# Fitting a minibinder to a halobacterial UPF0146 protein

A lone phenylalanine, carried on a loop among aliphatic, polar and charged residues, marks a surface of the UPF0146 protein SAMN04488065_1324 from Halobacteria. A 91-residue minibinder meets this target mainly through its second and fourth helices. All structures and effects on binding described here are computed, and none has been tested by experiment.

Target: MTAPRTDLADRLAAYDRLLEVGVGHRPEVAAALADAGATVTAIDVVDATVPDGVEFVRDDVVARRDAIEGGASPPEHYRVDAVYGLNLPAELQRPVLDVARAVGADFLFTTLGFEEPVVPVERESVGRETLYVARSR

Starting binder: SNPIEKIELFERGLELGTILYVGKTIIEEIFDLYKEDPEEAKKELKEVYKEAKKIFKENKKKLSKRNRKYAKRVIKRYKLLAKQYGVKVPN

Structure prediction before any mutation:
């Protein structure tokens, strides 16, 4: 496997129930988490193919954040221990953080390219990557 | 598929989520290419930036004000990545 994020999957496996935002065409971390026994839902605004151990839901996290702020109940797949995003565009950091806080989940992400975080986070070195963490408590 | 083919999805996908998705996916593919062939990745990034600007200029009136803002952010992200790789691109 030329680019398995094994160290990230090992770190995220600390959580039992996870939501991946922006899975795109890269479900390998979600698949590894599911193989390790986690419950993983992956979302994106475009349809994606995921392995059998991962649930996929077509969902717009920005629209979801707005609905929850307006009083809607979060869908079941948002009722997780952690929400994470890999190579997460900076524009999504605040919306995803808002959703994670609303459901009492930790928010973990890696940035896209050379971008810096734009929300309050702690940083962890995980393999050769930097993982940014916003704990719910 | 390759970054140039994905930029055509950018033109078709004028919704916010699609704009951000295409931007993310293209950068991920450039990043993977950079690991294998940095000089080719730099060339692809320059072409992606130029084509994204062209498609944006040709289609911006079809975008809402909010979506024009996000499309400009995606194009700026390509420019910033080019700067980080030492690739000169037109303004």
């Amino acid at each position: 496997m030329t680019a398995p994020r094994t160290d990230l999957a090992d770190r995220l496996a600390a959580y039992d129930r996870l939501l991946e935002v922006g899975v795109g065409h890269r479900p390998e971390v979600a698949a590894a988490l599911a193989d390790a026994g986690a419950t993983v839902t992956a979302i994106d605004v475009v349809d994606a193919t995921v392995p059998d151990g991962v649930e996929f839901v077509r969902d717009d996290v920005v629209a979801r954040r707005d609905a929850i702020e307006g009083g809607a109940s979060p869908p079941e797949h948002y009722r997780v221990d952690a929400v994470y995003g890999l190579n997460l565009p900076a524009e999504l950091q605040r919306p995803v953080l808002d959703v994670a806080r609303a459901v009492g989940a930790d928010f973990l992400f890696t940035t896209l390219g050379f971008e810096e975080p734009v929300v309050p986070v702690e940083r962890e070195s995980v393999g050769r990557e930097t993982l940014y963490v916003a704990r719910s408590r | 598929s390759n970054p140039i083919e994905k930029i055509e999805l950018f033109e078709r996908g004028l919704e916010l989520g699609t704009i951000l998705y295409v931007g993310k996916t293209i950068i991920e593919e450039i990043f993977d290419l950079y690991k294998e062939d940095p000089e080719e990745a730099k060339k692809e990034l320059k072409e992606v930036y130029k084509e994204a600007k062209k498609i944006f200029k040709e289609n911006k009136k079809k975008l809402s004000k909010r979506n024009r803002k996000y499309a400009k952010r995606v194009i700026k992200r390509y420019k910033l990545l080019a700067k980080q790789y030492g690739v000169k691109v037109p303004n």

Each trial mutates the baseline, the best binder so far.

## Trial 1

K24M and E28Y alter helix 2, and R77K helix 4. Lys24 hydrogen-bonds to the target backbone at Gly22 and Leu86, Glu28 engages target Arg26 and Asn87, and Arg77 forms salt bridges with target Glu91 and Glu115. Checked in silico, the set looks like a major downgrade. No reliable binding mode emerges, and the blame cannot be apportioned.

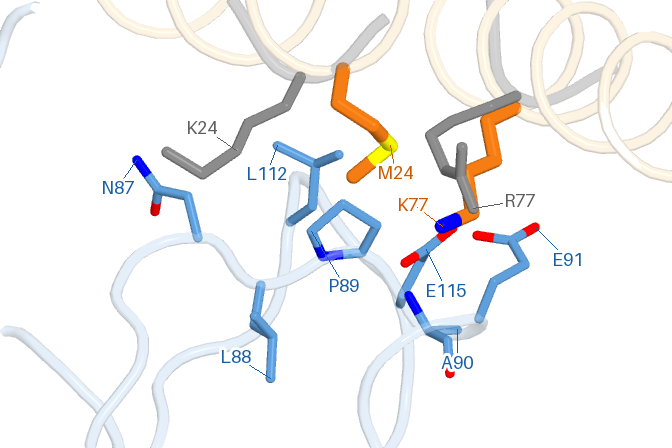
R77K and K24M are overlaid on the baseline pose near target Asn87, Glu91 and Glu115, with old side chains gray, new ones orange and target residues blue. Dashes in these pictures mark polar contacts in a single prediction; the discussion ignores those that don't recur across predictions.

## Trial 2

Y21F, K24R and R77E combine changes at two of those positions with one at Tyr21, which lies against target Gly24 and Asp44 through Val46. Predicted affinity is severely compromised, and the binder's placement is uncertain. Glu77 may be repelled by the target's glutamates, though its effect is not isolated.

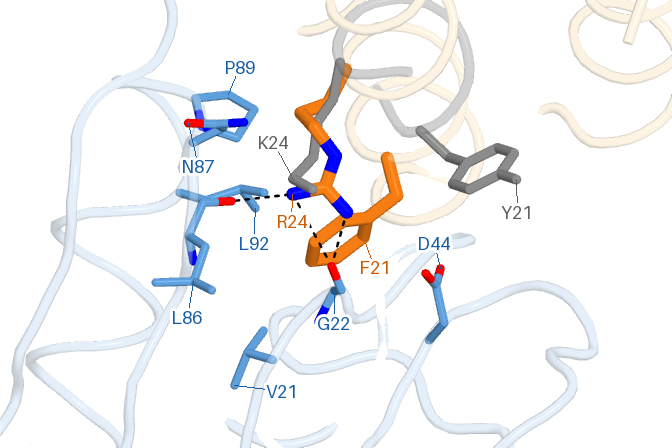
Y21F and K24R appear with target Gly22, Asp44 and Asn87.

## Trial 3

R77H alone replaces the arginine that pairs with target Glu91 and Glu115. Modelled binding goes down. The shorter, mostly neutral histidine probably gives up those salt bridges without compensation, but there is no dependable structure to confirm it.

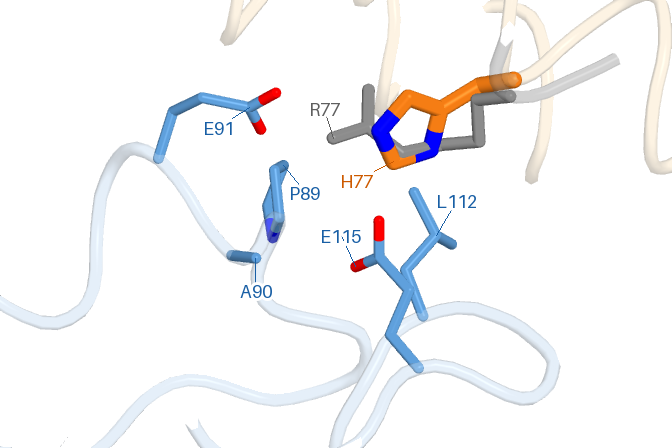
R77H is shown beside target Glu91, Leu112 and Glu115.

## Trial 4

G17K, E28I and R66K come together. Gly17, in a loop, grazes target Val45; Arg66, on helix 4, grazes target Val62; and Glu28 pairs with target Arg26. The interface is expected to become much weaker. Its geometry is unresolved, but Glu28 has the most contacts to lose.

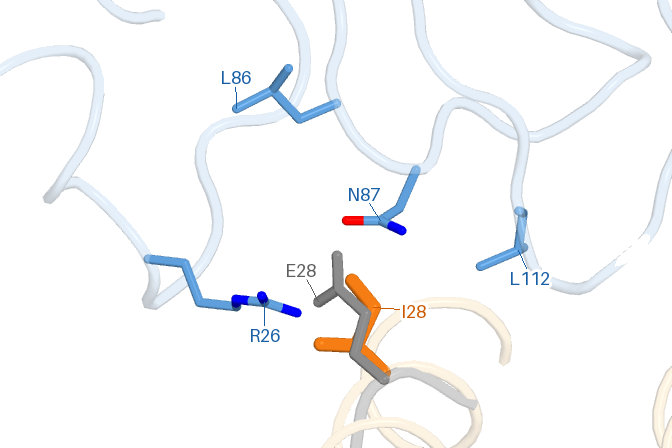
E28I is shown with target Arg26 and Asn87.

## Trial 5

E28W changes only the glutamate that contacts target Arg26 and Asn87. The binder shows a large predicted loss in affinity relative to the baseline and finds no convincing position. A bulky indole is presumably a poor substitute for a carboxylate beside these hydrogen-bond donors.

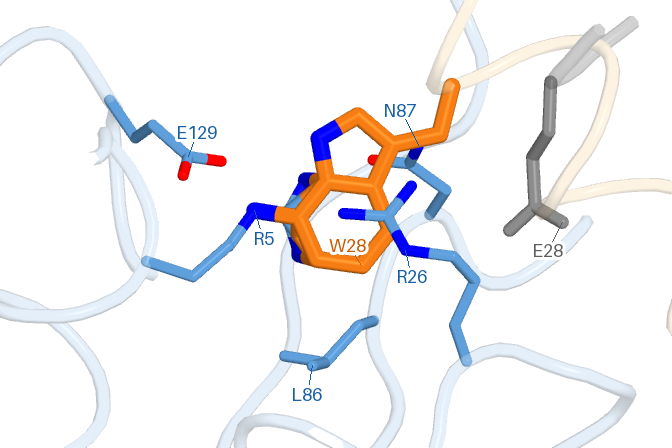
E28W appears among target Arg5, Arg26 and Asn87.

## Trial 6

F31M and K35E alter helix 2 residues with no lasting target contact, while R77N shortens the partner of target Glu91 and Glu115. In silico this looks like a major upgrade, and all three mutations enter the baseline.

Asn77 rests against target Phe114 and hydrogen-bonds to Glu115, which also gains a salt bridge from binder Arg73. Met31 brushes target Leu112, and Glu35 remains free. Binder Thr25 and Glu29 now reach target His25, while Leu20 and Gln84 lose their packing on target Leu92 and Phe114, respectively. A compact amide may let the helices settle differently, but no single mutation can take the credit.

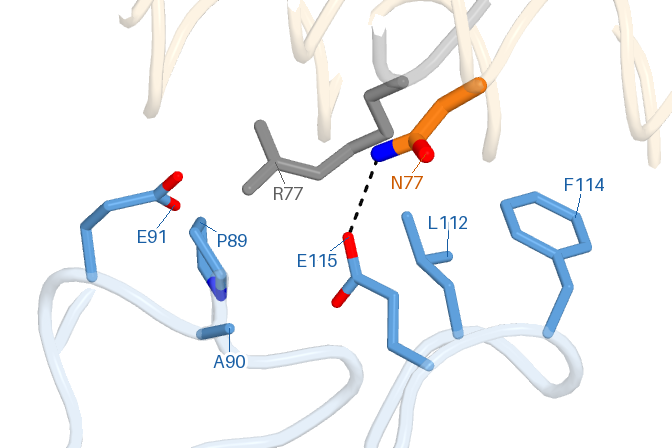
R77N is shown with target Glu91, Phe114 and Glu115.

## Trial 7

L20G, D32S and Y70M replace Leu20 and Tyr70, both against target Glu91, and Asp32, which pairs with target Arg26. Computed affinity is badly compromised, with no trustworthy pose. Lost packing, a lost salt bridge and a helix-loosening glycine could each contribute.

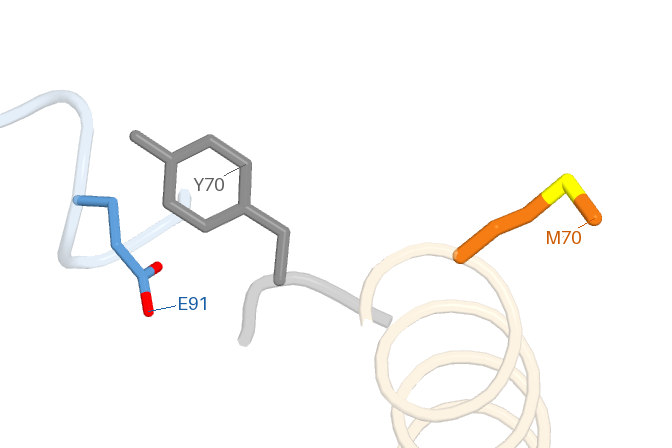
Y70M is overlaid on the baseline pose beside target Glu91.

## Trial 8

E28R reverses the charge facing target Arg26 and Asn87. Predicted binding goes down sharply. The complex is poorly defined, so repulsion between arginines is only an inference; together with E28W, the result suggests a preference for glutamate here.

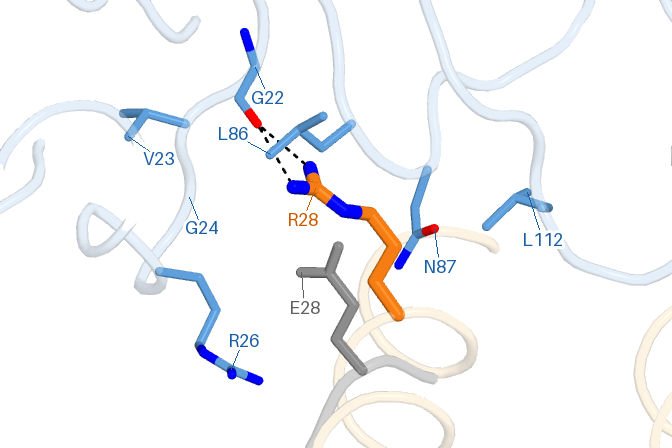
E28R appears beside target Arg26, Leu86 and Asn87.

## Trial 9

K24Q replaces the lysine that bonds to the backbone of target Gly22 and Leu86 and lies along Asn87 and Pro89. The modelled interface becomes much weaker. Gln24 keeps the Pro89 contact but bonds to the Asn87 backbone instead. Binder Glu28 trades its backbone hydrogen bond to target Arg26 for a salt bridge, and Glu29 loses its bond to target His25, suggesting that helix 2 shifts unfavorably.

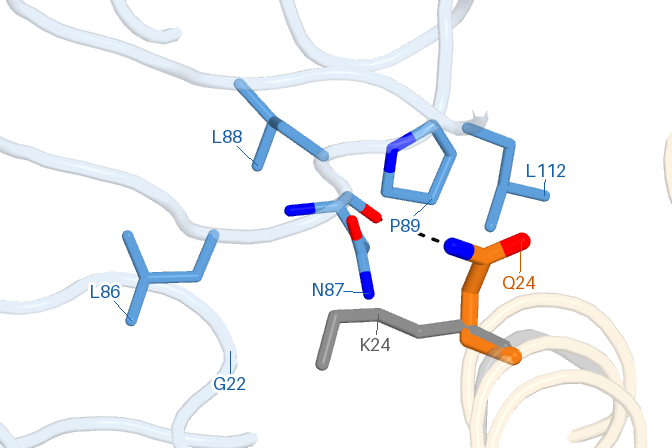
K24Q is shown with target Gly22, Leu86, Asn87 and Pro89.

## Trial 10

I27W, R73D and L81Y change the residues touching, respectively, target Leu112, the Glu91 and Glu115 pair, and Phe114. The binder shows a steep predicted loss in affinity and cannot be placed reliably. Aspartate facing two glutamates is a plausible cause, as is crowding by the new rings.

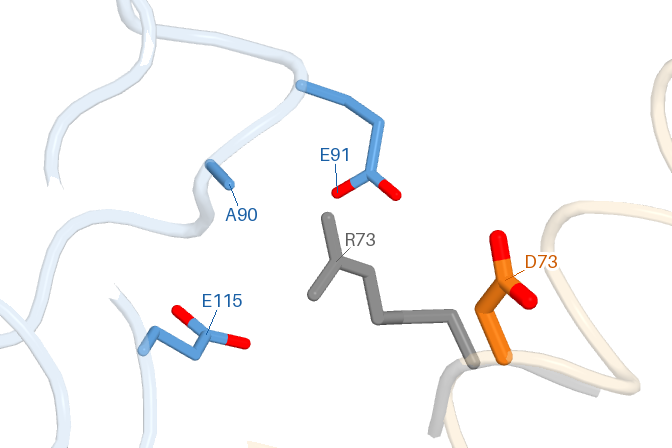
R73D is overlaid on the baseline pose near target Glu91 and Glu115.

## Trial 11

T25Y enlarges a helix 2 residue that rests on target His25. Checked computationally, it looks like an upgrade and joins the baseline. Tyr25 lies against target Gly24 and Asp44 and hydrogen-bonds to the latter. Binder Leu20 regains target Leu92, although Glu29 loses its bond to target His25. The ring probably suits the exposed glycine backbone while carrying its hydroxyl to the carboxylate.

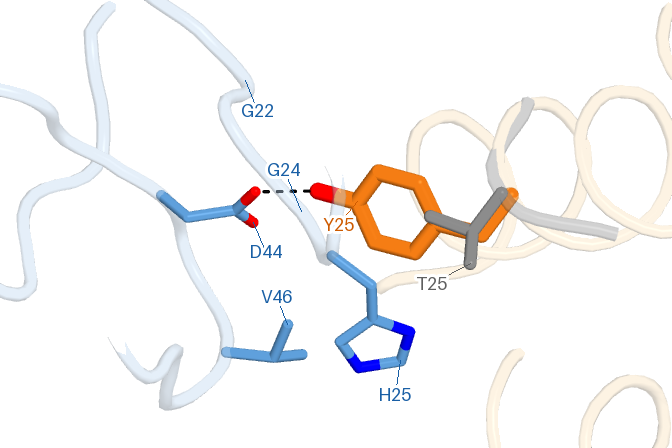
T25Y appears with target Gly24, His25 and Asp44.

## Trial 12

E11R and E44Q, on helices 1 and 3, alter residues without steady target contact; L80N replaces a helix 4 leucine on target Phe114. Predicted affinity is essentially unaltered, and the baseline stays. Asn80 still meets the ring, suggesting that this contact does not require leucine.

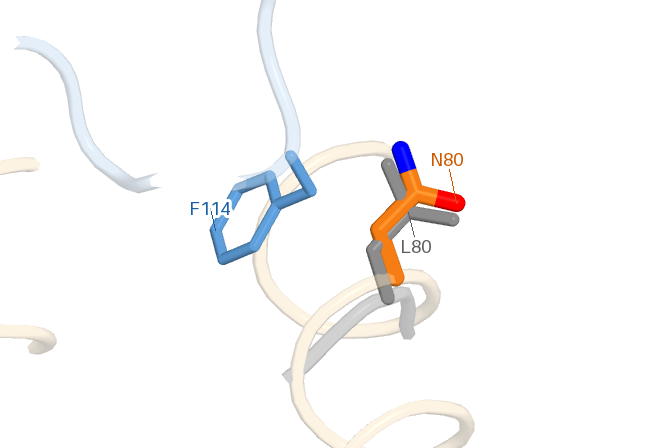
L80N is shown beside target Phe114.

## Trial 13

E29K, Y70Q and N77E change a glancing contact with target His25, a ring on target Glu91 and the amide bonded to target Glu115. Computed binding falls steeply. Lys29 settles against His25, but Gln70 loses touch with the target and Glu77 sits close to Glu115. Charge repulsion and lost packing probably both count.

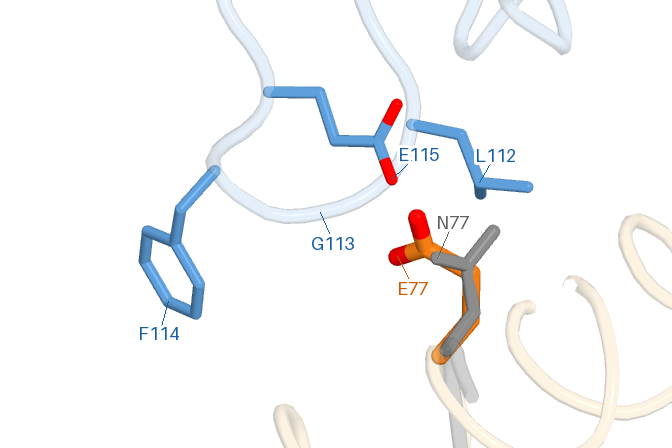
N77E appears with target Phe114 and Glu115.

## Trial 14

L16E and N59E alter residues with no steady target contact, while K24V replaces the lysine bonded to the backbone of target Gly22 and Leu86. The interface is predicted to become stronger, and all three mutations are carried forward.

Val24 gives up those bonds but stays against target Asn87 and Pro89. Neither new glutamate engages the target, and binder Asn77 loses its bond to target Glu115. A compact nonpolar group may fit where glutamine does not, but the contacts do not explain the gain, and valine is not tested alone.

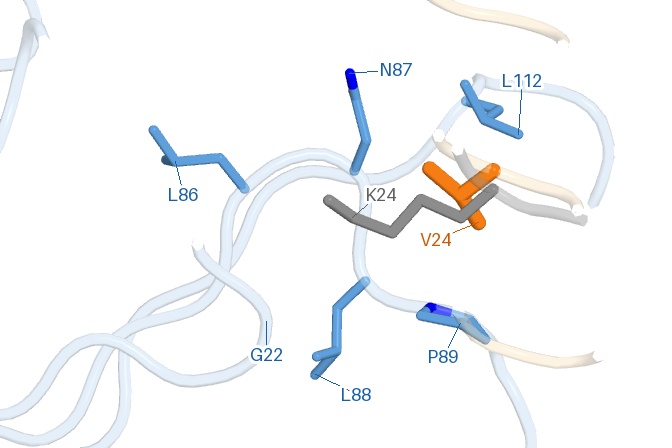
K24V is shown with target Gly22, Asn87 and Pro89.

## Trial 15

Y21W, D32L and N77W replace Tyr21, now against target Gly22, Val45 and Leu92; Asp32, paired with target Arg26; and Asn77, on target Phe114. The binder shows a large computed loss in affinity. Both tryptophans touch more of the target, but Leu32 forfeits the salt bridge. That loss, or strain from the larger rings, may outweigh the added packing.

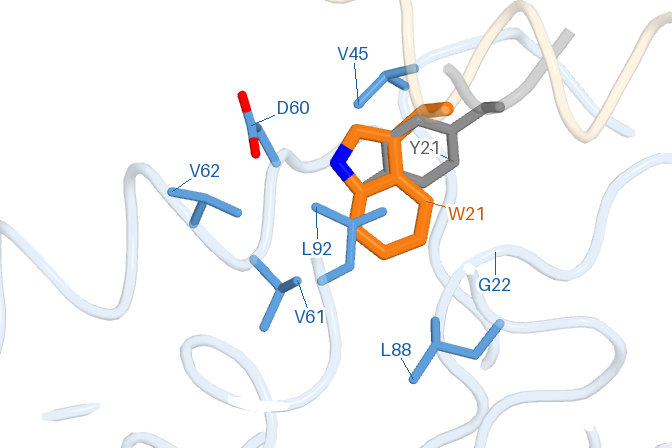
Y21W appears among target Gly22, Val45, Val61 and Leu92.

## Trial 16

L20F replaces a helix 2 leucine nestled against target Pro89, Glu91 and Leu92. In silico it looks like a severe downgrade. Phe20 keeps the same neighbors, so the contacts offer no explanation; a rigid, flat ring may fit less well than a branched chain.

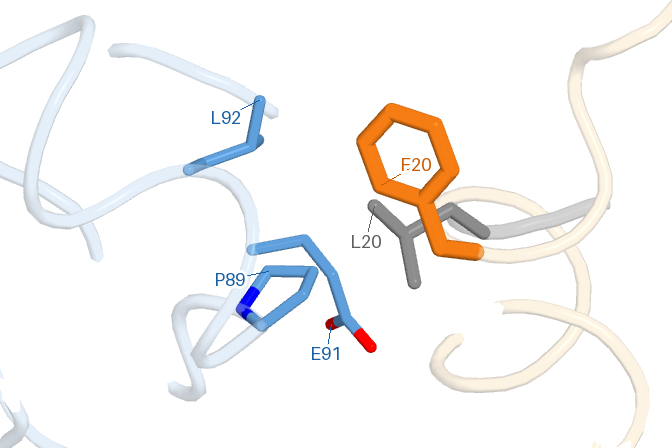
L20F is shown with target Pro89, Glu91 and Leu92.

## Trial 17

L80V shortens a side chain on target Phe114. Expected affinity is about unaltered, so Leu80 stays. Val80 keeps the contact and binder Met31 joins it, again suggesting a tolerant position.

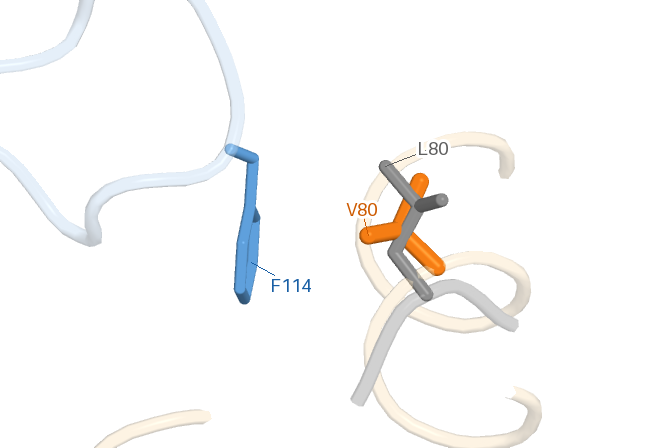
L80V appears beside target Phe114.

## Trial 18

Q84M replaces a helix 4 glutamine that only skims target Phe114. Modelled binding stays put, as does the baseline. Methionine touches just as lightly, probably too peripheral for its hydrophobicity to matter.

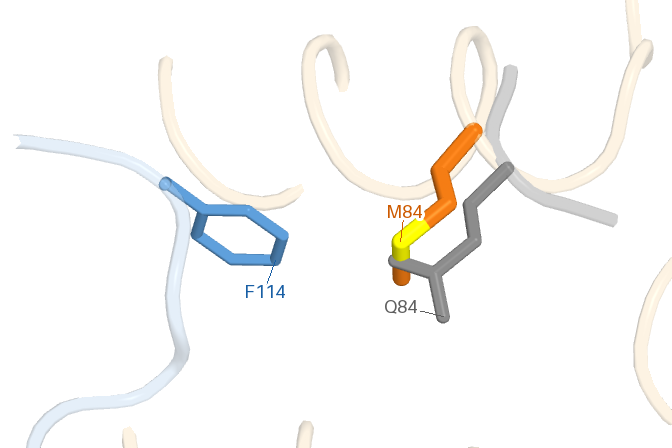
Q84M is shown near target Phe114.

## Trial 19

Y25R replaces the tyrosine bonded to target Asp44 and the Gly22 backbone, while L80Y and L81T change two leucines on target Phe114. The predicted interface becomes weaker. Tyr80 keeps its contact, but Thr81 scarcely reaches Phe114 and Arg25 merely brushes target His25. Either retreat could account for the decline.

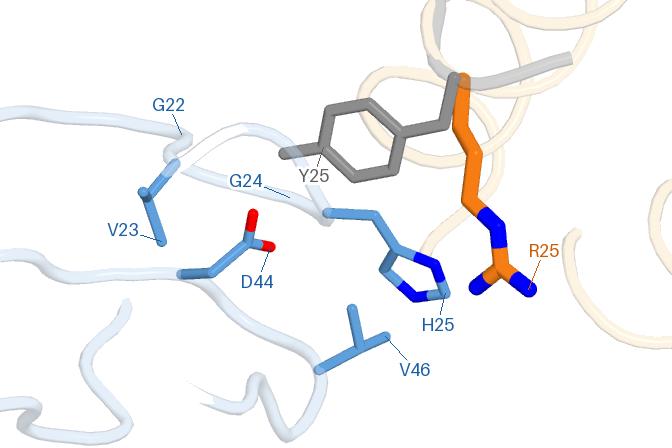
Y25R appears with target Gly22, Gly24, His25 and Asp44.

## What the target wants

The best design comes from trial 14 and carries L16E, K24V, T25Y, F31M, K35E, N59E and R77N. It is predicted to bind far better than the starting binder, through a confidently modelled interface.

Final binder: SNPIEKIELFERGLEEGTILYVGVYIIEEIMDLYEEDPEEAKKELKEVYKEAKKIFKEEKKKLSKRNRKYAKRVIKNYKLLAKQYGVKVPN

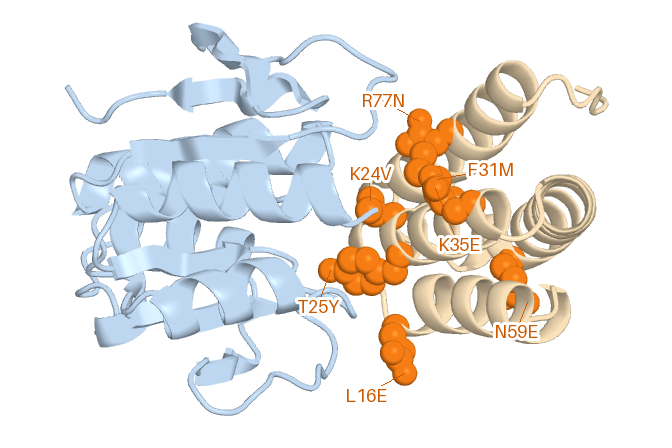
The final complex shows the target in pale blue and the binder in pale orange, with mutated side chains as orange spheres.

On binder helix 2, the predictions favor leucine at 20 and, within the combination tried, valine at 24, both against target Pro89. Tyr21 covers target Val45 and Leu92, while tyrosine at 25 adds packing and a hydrogen bond to target Asp44. Acidic residues at 28 and 32 suit target Asn87 and Arg26.

On helix 4, the favored arrangement places Tyr70 on target Glu91, Arg73 against target Glu91 and Glu115, and Asn77, Leu80 and Leu81 around target Phe114. Most of this evidence comes from combined mutations, though positions 80 and 84 appear tolerant individually.

The predictions disfavor phenylalanine at 20, glutamine at 24, tryptophan or arginine at 28 and histidine at 77. With less certainty, they also argue against acids at 73 or 77 and against adding bulk merely to gain contacts.